The target is an RNA repair transcriptional activator RtcR family protein from Klebsiella pneumoniae.

Target sequence, possibly a single domain: MMKRSVAIGLSAAHLNRAGRGAARGKKGRASIGLCQQPALLTGRLELIRGNDARDLGLAERIRADIAAVSPHTEVRLQQMELRNPWDFEEVYGALHDFVSAYPFDTEREDYLVHITTGTHVAQICWFLLTEARYLPARLVQTSPSRRK

Starting antibody Fv, numbered sequentially along each chain: VH: EVQLQESGPSLVKPSQTLSLTCSVTGDSITKNIWSWIRKFPGNKLEYMGYIFFNGVTLYHPSLKSRISITRDTSKNQYYLQLNSVTTEDTATYYCASVLKMVWGAGTTVTVSS VL: DIVLTQSPATLSVTPGDSVSLSCRASQSVDENLHWYQQKSHESPRLLIKYTSISVSGIPSRFSGSGSGTDFTLSINSVETEDFGMYFCQQVNLFQDTFGGGTKLEIK

Structure prediction before any mutation:
């Protein structure tokens, strides 16, 4: 039986504080690159986004870009409210609540957590949650895709 | 105010084990994430590993075969062991709080015959 | 490993000058970059966290900017206590790395 591959990841390092500066086309490249990896065969991406308009706009653009390069990947947007994405207790609590409420189906699906897009705090929190078995997933990092 | 102090030998012979202690005051080691970092001659800094408040460790892959980070919560201390040292392990060793990004003053260890 | 290249290696200035220190990453680190000051025989002192976030107790003349691969620490109107070494650090759960440093010295 071939299980569906499901990735879980953050849309950006600053969920509720859209940064200035970085070119719009460069944000989300790690999530797009994840979905282009044939060895992963990503069937669904749970894309966690912040709650302001810029965060939603980024997440929607990432979804559209994934649809263009991996049309069989279902992208679901998941909202998460973080006031301080560098506060360990707030981030851990938010991620813990997300995974506790998520309907994991390990009979039909394999899960991985894409940590590349998170702050260092979020990466630590994902590691701790996985080590404590609060989610049945493995961690993955991706390098930027080479451009043609 | 969290404070960290490294202690241990200043001279270690090649092939032996380097053992250092970090004493922490002003915070409990069960409430934070702690690390070891070293600075080589020539000012190159190298991250060595973490110990988390639940005791889980993560090590830099280049050191994973030789490094051990442990703790004693009753003494509010955590420790570095680096096995099979060579002269290339001569450095100033720092302990640090990961979440507060506060470092100790460092202790210089020379590996020499 | 992600290589951080700091430039210039040494920067000689007169107190009152405004300066910019560069840190360039070999691949994107998003905003996961910190700046430290270290004076001789002292602990590194955190100046700016996560590219541009101010740190309590650090003078407002220090600021950070950038993203991805190119980062800048700015010191507006250098004071005599600012002379010393400056490092950038990128944070990755398994593989943090540091720049080689910029020495800020009096002209």
């Amino acid at each position: 039986m071939m299980k569906r591959s499901v990735a879980i990841g953050l849309s950006a390092a600053h969920l509720n504080r859209a940064g200035r500066g970085a070119a719009r086309g460069k944000k989300g490249r790690a999530s797009i690159g994840l979905c282009q990896q044939p060895a992963l065969l990503t069937g669904r991406l749970e894309l966690i986004r912040g709650n302001d308009a810029r965060d939603l706009g980024l997440a929607e653009r990432i979804r559209a870009d994934i649809a263009a390069v991996s049309p069989h990947t279902e992208v679901r947007l998941q909202q998460m409210e973080l006031r301080n994405p560098w506060d360990f207790e707030e981030v851990y609590g938010a991620l813990h609540d997300f995974v506790s409420a998520y309907p994991f189906d390990t009979e039909r699906e394999d899960y991985l957590v894409h940590i590349t897009t998170g702050t260092h705090v979020a990466q630590i929190c994902w590691f701790l949650l996985t080590e404590a078995r609060y989610l049945p997933a493995r961690l993955v990092q991706t390098s930027p895709s080479r451009r043609k | 105010e969290v404070q960290l102090q490294e202690s241990g030998p200043s001279l270690v012979k090649p092939s032996q084990t380097l053992s250092l202690t970090c004493s922490v005051t002003g915070d409990s080691i069960t409430k934070n994430i702690w690390s070891w970092i070293r600075k080589f001659p020539g000012n190159k800094l190298e991250y060595m590993g973490y110990i988390f408040f639940n005791g889980v460790t993560l090590y830099h892959p280049s050191l994973k075969s030789r490094i051990s980070i442990t703790r004693d919560t009753s003494k509010n201390q955590y420790y570095l062991q680096l096995n099979s040292v060579t002269t290339e392990d001569t450095a100033t060793y720092y302990c640090a709080s990961v979440l507060k990004m506060v470092w100790g003053a460092g202790t210089t260890v020379t590996v020499s015959s | 490993d992600i290589v951080l290249t700091q430039s210039p290696a040494t920067l000689s200035v007169t107190p009152g000058d405004s300066v910019s220190l560069s840190c360039r990453a070999s691949q994107s680190v998003d905003e996961n970059l910190h700046w430290y000051q270290q004076k001789s025989h002292e602990s590194p002192r955190l100046l700016i966290k996560y590219t541009s976030i101010s740190v309590s107790g650090i003078p407002s003349r220090f600021s950070g900017s950038g993203s991805g691969t190119d980062f800048t620490l700015s010191i507006n109107s250098v004071e005599t206590e600012d002379f010393g070494m400056y490092f950038c650090q990128q944070v990755n759960l398994f593989q943090d790395t540091f720049g080689g440093g910029t020495k800020l010295e009096i002209k």

Every structure and outcome here comes from a computer prediction, and none from a laboratory measurement.

What happens when light-chain L93T replaces a leucine with threonine?

Prediction: Binding is expected to be much weaker than for the starting design, our first reference. Leu93 lies against the target's helical residues Gln123, Ile124 and Phe127, and its backbone hydrogen-bonds to Gln123. The variant has no reliable bound arrangement, perhaps because a short, polar threonine cannot cover this largely nonpolar patch.

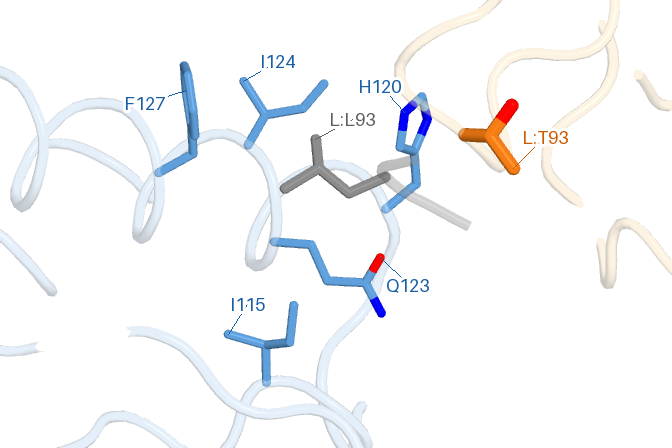
Light-chain L93T near target Gln123, Ile124 and Phe127, with the old side chain gray, the new one orange and target residues blue. Here and below, any dashes link polar atoms that lie close in one sampled model; a bond that most other predictions lack is treated as absent in the text.

How does light-chain D30E, with the same charge on a longer side chain, fare?

Prediction: The variant is a better predicted binder and becomes the reference. Asp30 only grazes target Thr116, and Glu30 only grazes target Ala30. Such faint contacts do not explain the gain.

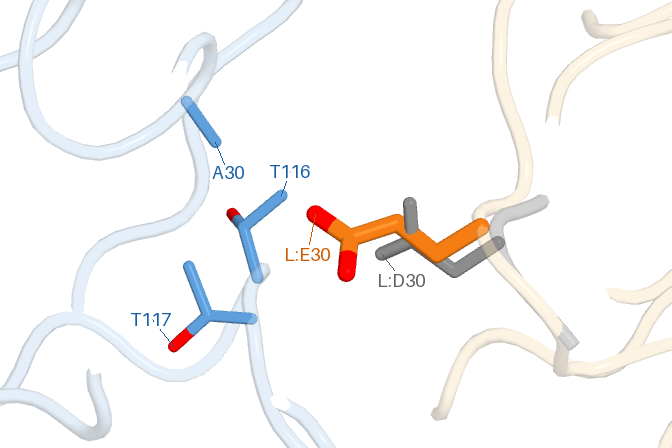
Light-chain D30E with target Ala30, Thr116 and Thr117.

What if light-chain N92D turns an amide into an acid?

Prediction: Modelled binding is far weaker, so the reference stands. Asn92 hydrogen-bonds to target Gln141, whereas the variant cannot be placed on the target with confidence. A negative charge may be costly here, since a carboxylate gives up its surrounding water less readily than an amide.

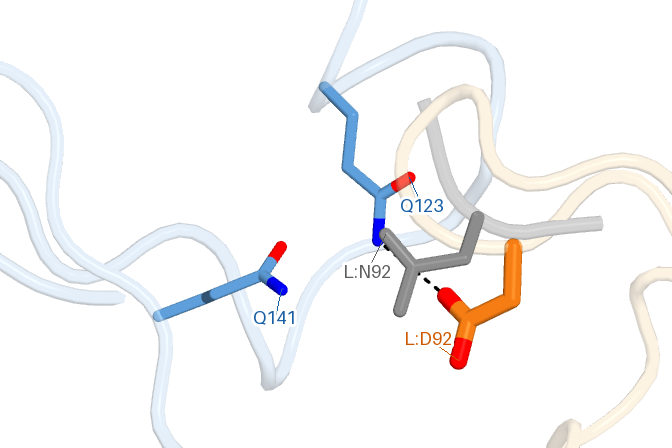
Light-chain N92D with target Gln123 and Gln141.

And what of light-chain N92G/F94Y, which removes one side chain and adds a hydroxyl to another?

Prediction: Computed binding is stronger, and both mutations enter the reference. Gly92 gives up the hydrogen bond to target Gln141 and just brushes His120 and Gln123. Where Phe94 rested on target Gln141, Tyr94 rests on Ile115. Light-chain Leu93 also reaches target Ile115, and light-chain Lys49 meets target Trp86.

The hydrogen bond at position 92 is thus dispensable in this setting. Glycine may let the loop settle differently, but neither mutation can be credited alone.

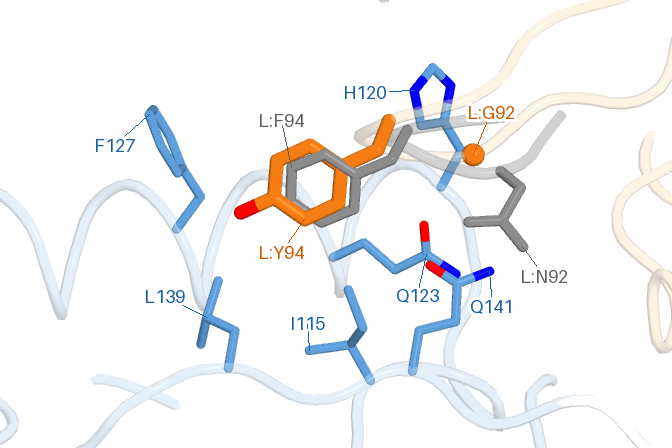
Light-chain N92G/F94Y with target Ile115, His120, Gln123 and Gln141.

Where does light-chain E30M/Y50I leave us?

Prediction: This is a much poorer predicted binder, and it is set aside. In the current reference, Glu30 lies against target Thr116 and Thr117, while Tyr50 spans Trp86, Thr119 and His120. No dependable complex emerges for the variant. Losing the broad aromatic ring is a plausible cause, though the methionine may contribute.

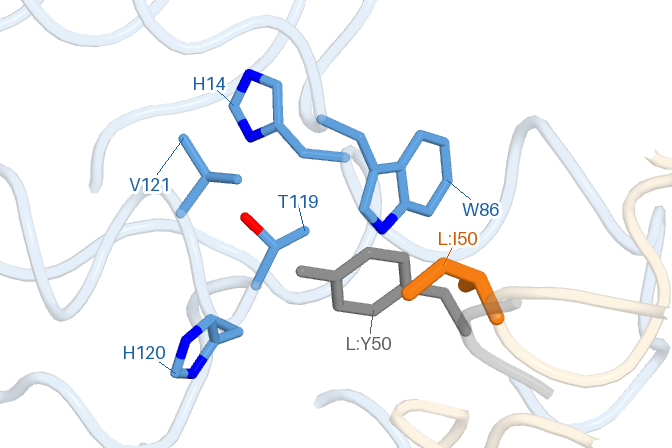
Light-chain Y50I with target Trp86, Thr119 and His120.

What does heavy-chain F52V, an exchange of one nonpolar residue for another, do?

Prediction: The variant comes out behind in the prediction, and Phe52 stays. Its ring touches target Ile124, Phe127 and Leu128, of which valine keeps only Leu128. Heavy-chain Leu58 picks up a contact with target Phe127, apparently too little to replace the ring's coverage of the helix.

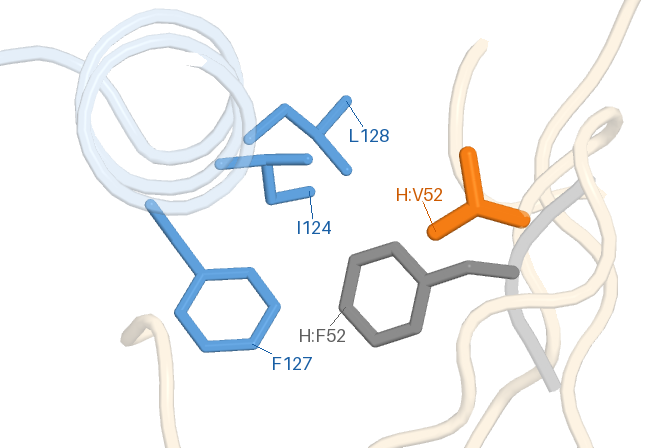
Heavy-chain F52V with target Ile124, Phe127 and Leu128.

What follows when heavy-chain F53W/L99F enlarges two side chains?

Prediction: Expected binding is weaker, and neither mutation is kept. Trp53 meets target Phe88 and Leu128, just as Phe53 does. Phe99 keeps leucine's contact with target Phe88 and adds Val121 and Ile124, while light-chain Lys49 loses target Trp86. The extra bulk may shift how the antibody sits, so touching more residues need not mean a better fit.

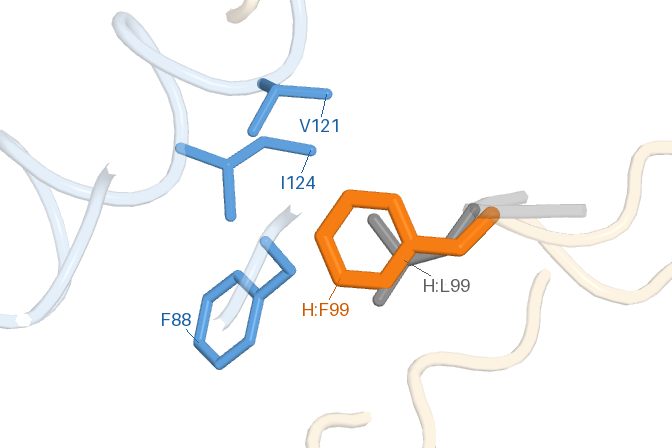
Heavy-chain L99F with target Phe88, Val121 and Ile124.

How about heavy-chain F53I on its own?

Prediction: It comes out far behind the reference in the prediction and is dropped. Phe53 sits against target Phe88 and Leu128, but with isoleucine the antibody's placement becomes uncertain. This suggests that a flat ring suits the site better than a branched aliphatic group.

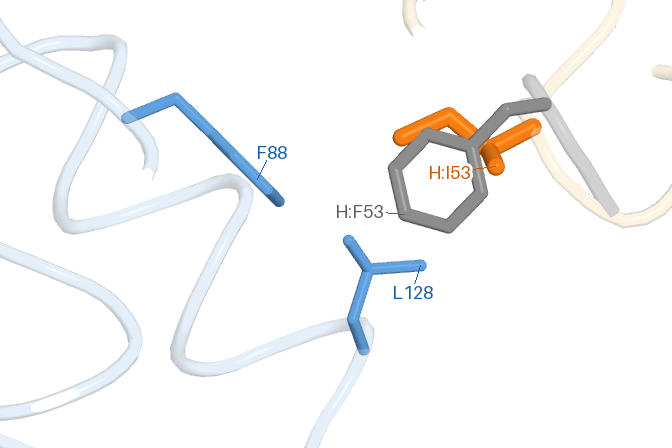
Heavy-chain F53I, overlaid on the reference pose, with target Phe88 and Leu128.

What comes of heavy-chain F53L/light-chain E30G?

Prediction: Binding is computed to be much weaker, leaving the reference unchanged. The mutations remove the ring that meets target Phe88 and Leu128 and the side chain that meets Thr116 and Thr117, and no trustworthy pose results. That fits a preference for phenylalanine at heavy-chain position 53, although the glycine's effect cannot be separated out.

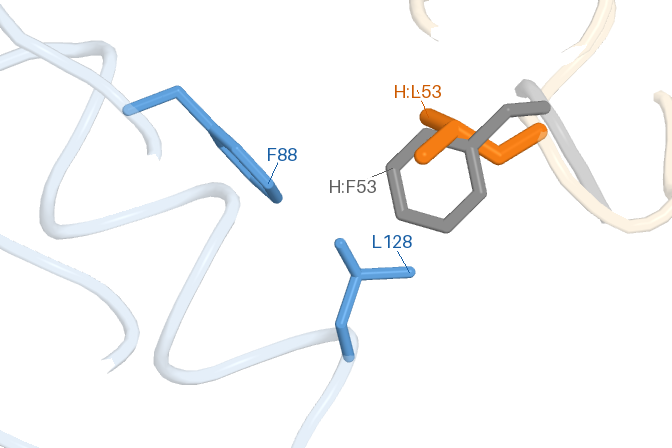
Heavy-chain F53L, overlaid on the reference pose, with target Phe88 and Leu128.

How does the design respond to light-chain I53M?

Prediction: It becomes a far poorer predicted binder, so Ile53 is retained. Isoleucine touches both target His14 and Trp86. Methionine keeps only Trp86, and light-chain Lys49 loses its own contact with that tryptophan. A compact, branched side chain may support this cluster better than a flexible one.

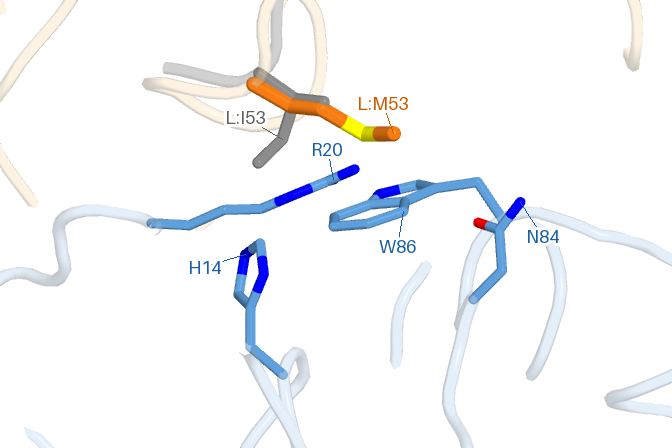
Light-chain I53M with target His14, Arg20, Asn84 and Trp86.

What would you expect from light-chain E31M/G92N?

Prediction: Modelled binding is much weaker, and the pair is discarded. Glu31 hydrogen-bonds to target His14, a role methionine is poorly equipped to fill, while Gly92 makes only glancing contact with target His120 and Gln123. The variant's pose is too uncertain to interpret. Earlier designs accommodate Asn92, which casts suspicion on Met31, but those designs lack Tyr94.

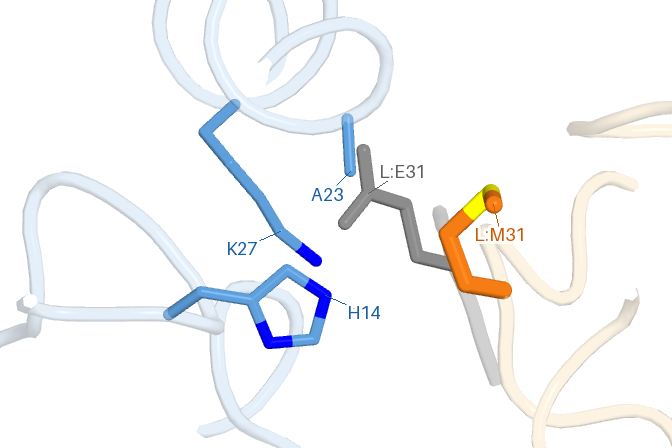
Light-chain E31M with target His14, Ala23 and Lys27.

What is the effect of heavy-chain I33V, which removes a single carbon?

Prediction: This variant comes out ahead in the prediction and takes over as the reference. Ile33 presses against target Ile124, whereas Val33 hardly reaches it. Elsewhere, light-chain Gln27 gains a contact with target Pro144. The smaller residue may allow a subtle repositioning, though the local contact alone does not explain the benefit.

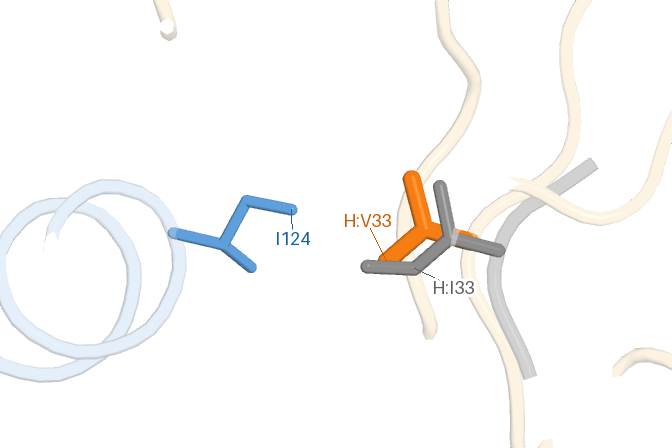
Heavy-chain I33V with target Ile124.

What if light-chain Y50N puts a small amide in place of the ring?

Prediction: Binding is expected to be far weaker, and the tyrosine stays. Asn50 touches and hydrogen-bonds to target Trp86 but lacks tyrosine's contacts with Thr119 and His120. Heavy-chain Tyr50 also loses its hydrogen bond to target His120, and light-chain Glu31 lets go of target His14, although heavy-chain Val33 now meets target Ile124. The ring seems to help hold the surrounding interface together.

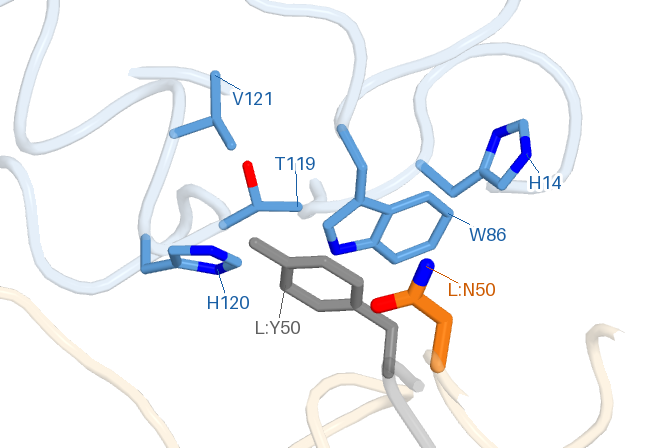
Light-chain Y50N with target His14, Trp86, Thr119 and His120.

And how does an amide fare when light-chain V91N introduces it?

Prediction: The result is a much poorer predicted binder, so the reference keeps Val91. Both residues rest against target His120, and asparagine adds a hydrogen bond to it. Light-chain Tyr50 loses contact with that histidine, while heavy-chain Val33 gains target Ile124 and light-chain Ser67 gains target Ala23. Burying a polar group here may cost more than its hydrogen bond returns.

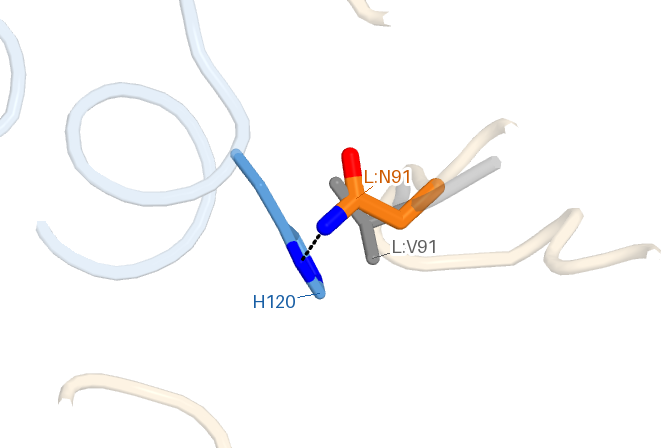
Light-chain V91N with target His120.

What happens with light-chain L93M/Y94A?

Prediction: The pair comes out far behind in the prediction and is not adopted. Met93 touches target Gln123, Ile124 and Phe127, but lacks Leu93's contact with Ile115 and its backbone hydrogen bond to Gln123. Ala94 makes no lasting contact where Tyr94 meets target Ile115, and light-chain Glu31 loses its hydrogen bond to target His14. Uncovering Ile115 may matter, with either mutation or both responsible.

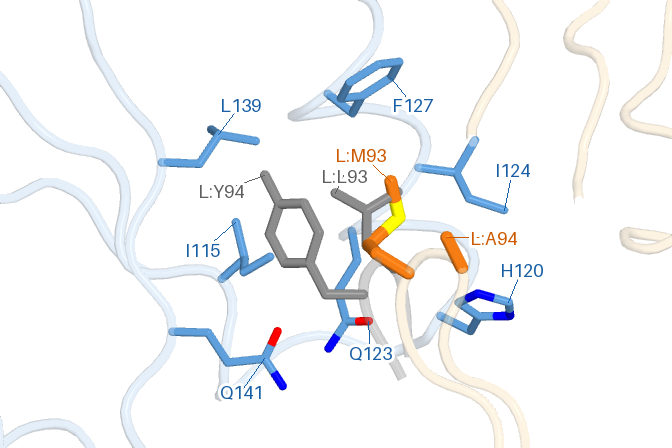
Light-chain L93M/Y94A with target Ile115, Gln123, Ile124 and Phe127.

The best design overall carries light-chain D30E/N92G/F94Y and heavy-chain I33V. Its predicted binding is much stronger than the starting design's, and its interface is modelled with moderate confidence.

Final sequence: VH: EVQLQESGPSLVKPSQTLSLTCSVTGDSITKNVWSWIRKFPGNKLEYMGYIFFNGVTLYHPSLKSRISITRDTSKNQYYLQLNSVTTEDTATYYCASVLKMVWGAGTTVTVSS VL: DIVLTQSPATLSVTPGDSVSLSCRASQSVEENLHWYQQKSHESPRLLIKYTSISVSGIPSRFSGSGSGTDFTLSINSVETEDFGMYFCQQVGLYQDTFGGGTKLEIK

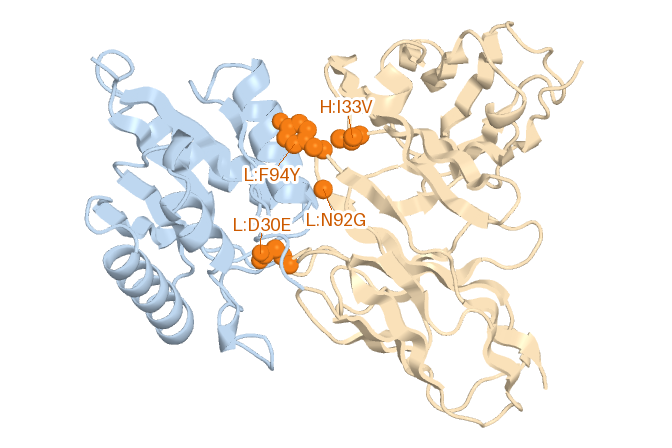
The whole final complex, with the target pale blue, the binder pale orange and the side chains that differ from the start as orange spheres.

So what does this target want from a binder? The predictions favor well-fitted nonpolar cover for target Phe88, Ile124, Phe127 and Leu128, supplied chiefly by phenylalanines at heavy-chain positions 52 and 53 and leucines at heavy-chain 99 and light-chain 93. Around target Trp86 and His120, they favor an aromatic light-chain Tyr50 with compact, branched light-chain Ile53 and Val91. The favored model also has hydrogen bonds from light-chain Glu31 to target His14 and from heavy-chain Tyr50 to target His120, plus a salt bridge between that glutamate and target Lys27.

The predictions further prefer glutamate at light-chain 30, the smaller valine at heavy-chain 33, and light-chain Gly92 and Tyr94 as a pair, with the tyrosine on target Ile115. They argue against shrinking the contacting aromatic rings, enlarging heavy-chain 53 and 99 together, or giving the light chain Met53, Asn91, Asp92 or Thr93. In these models, a new hydrogen bond or an extra contact is a poor trade when it unsettles the packing around target Trp86 and His120.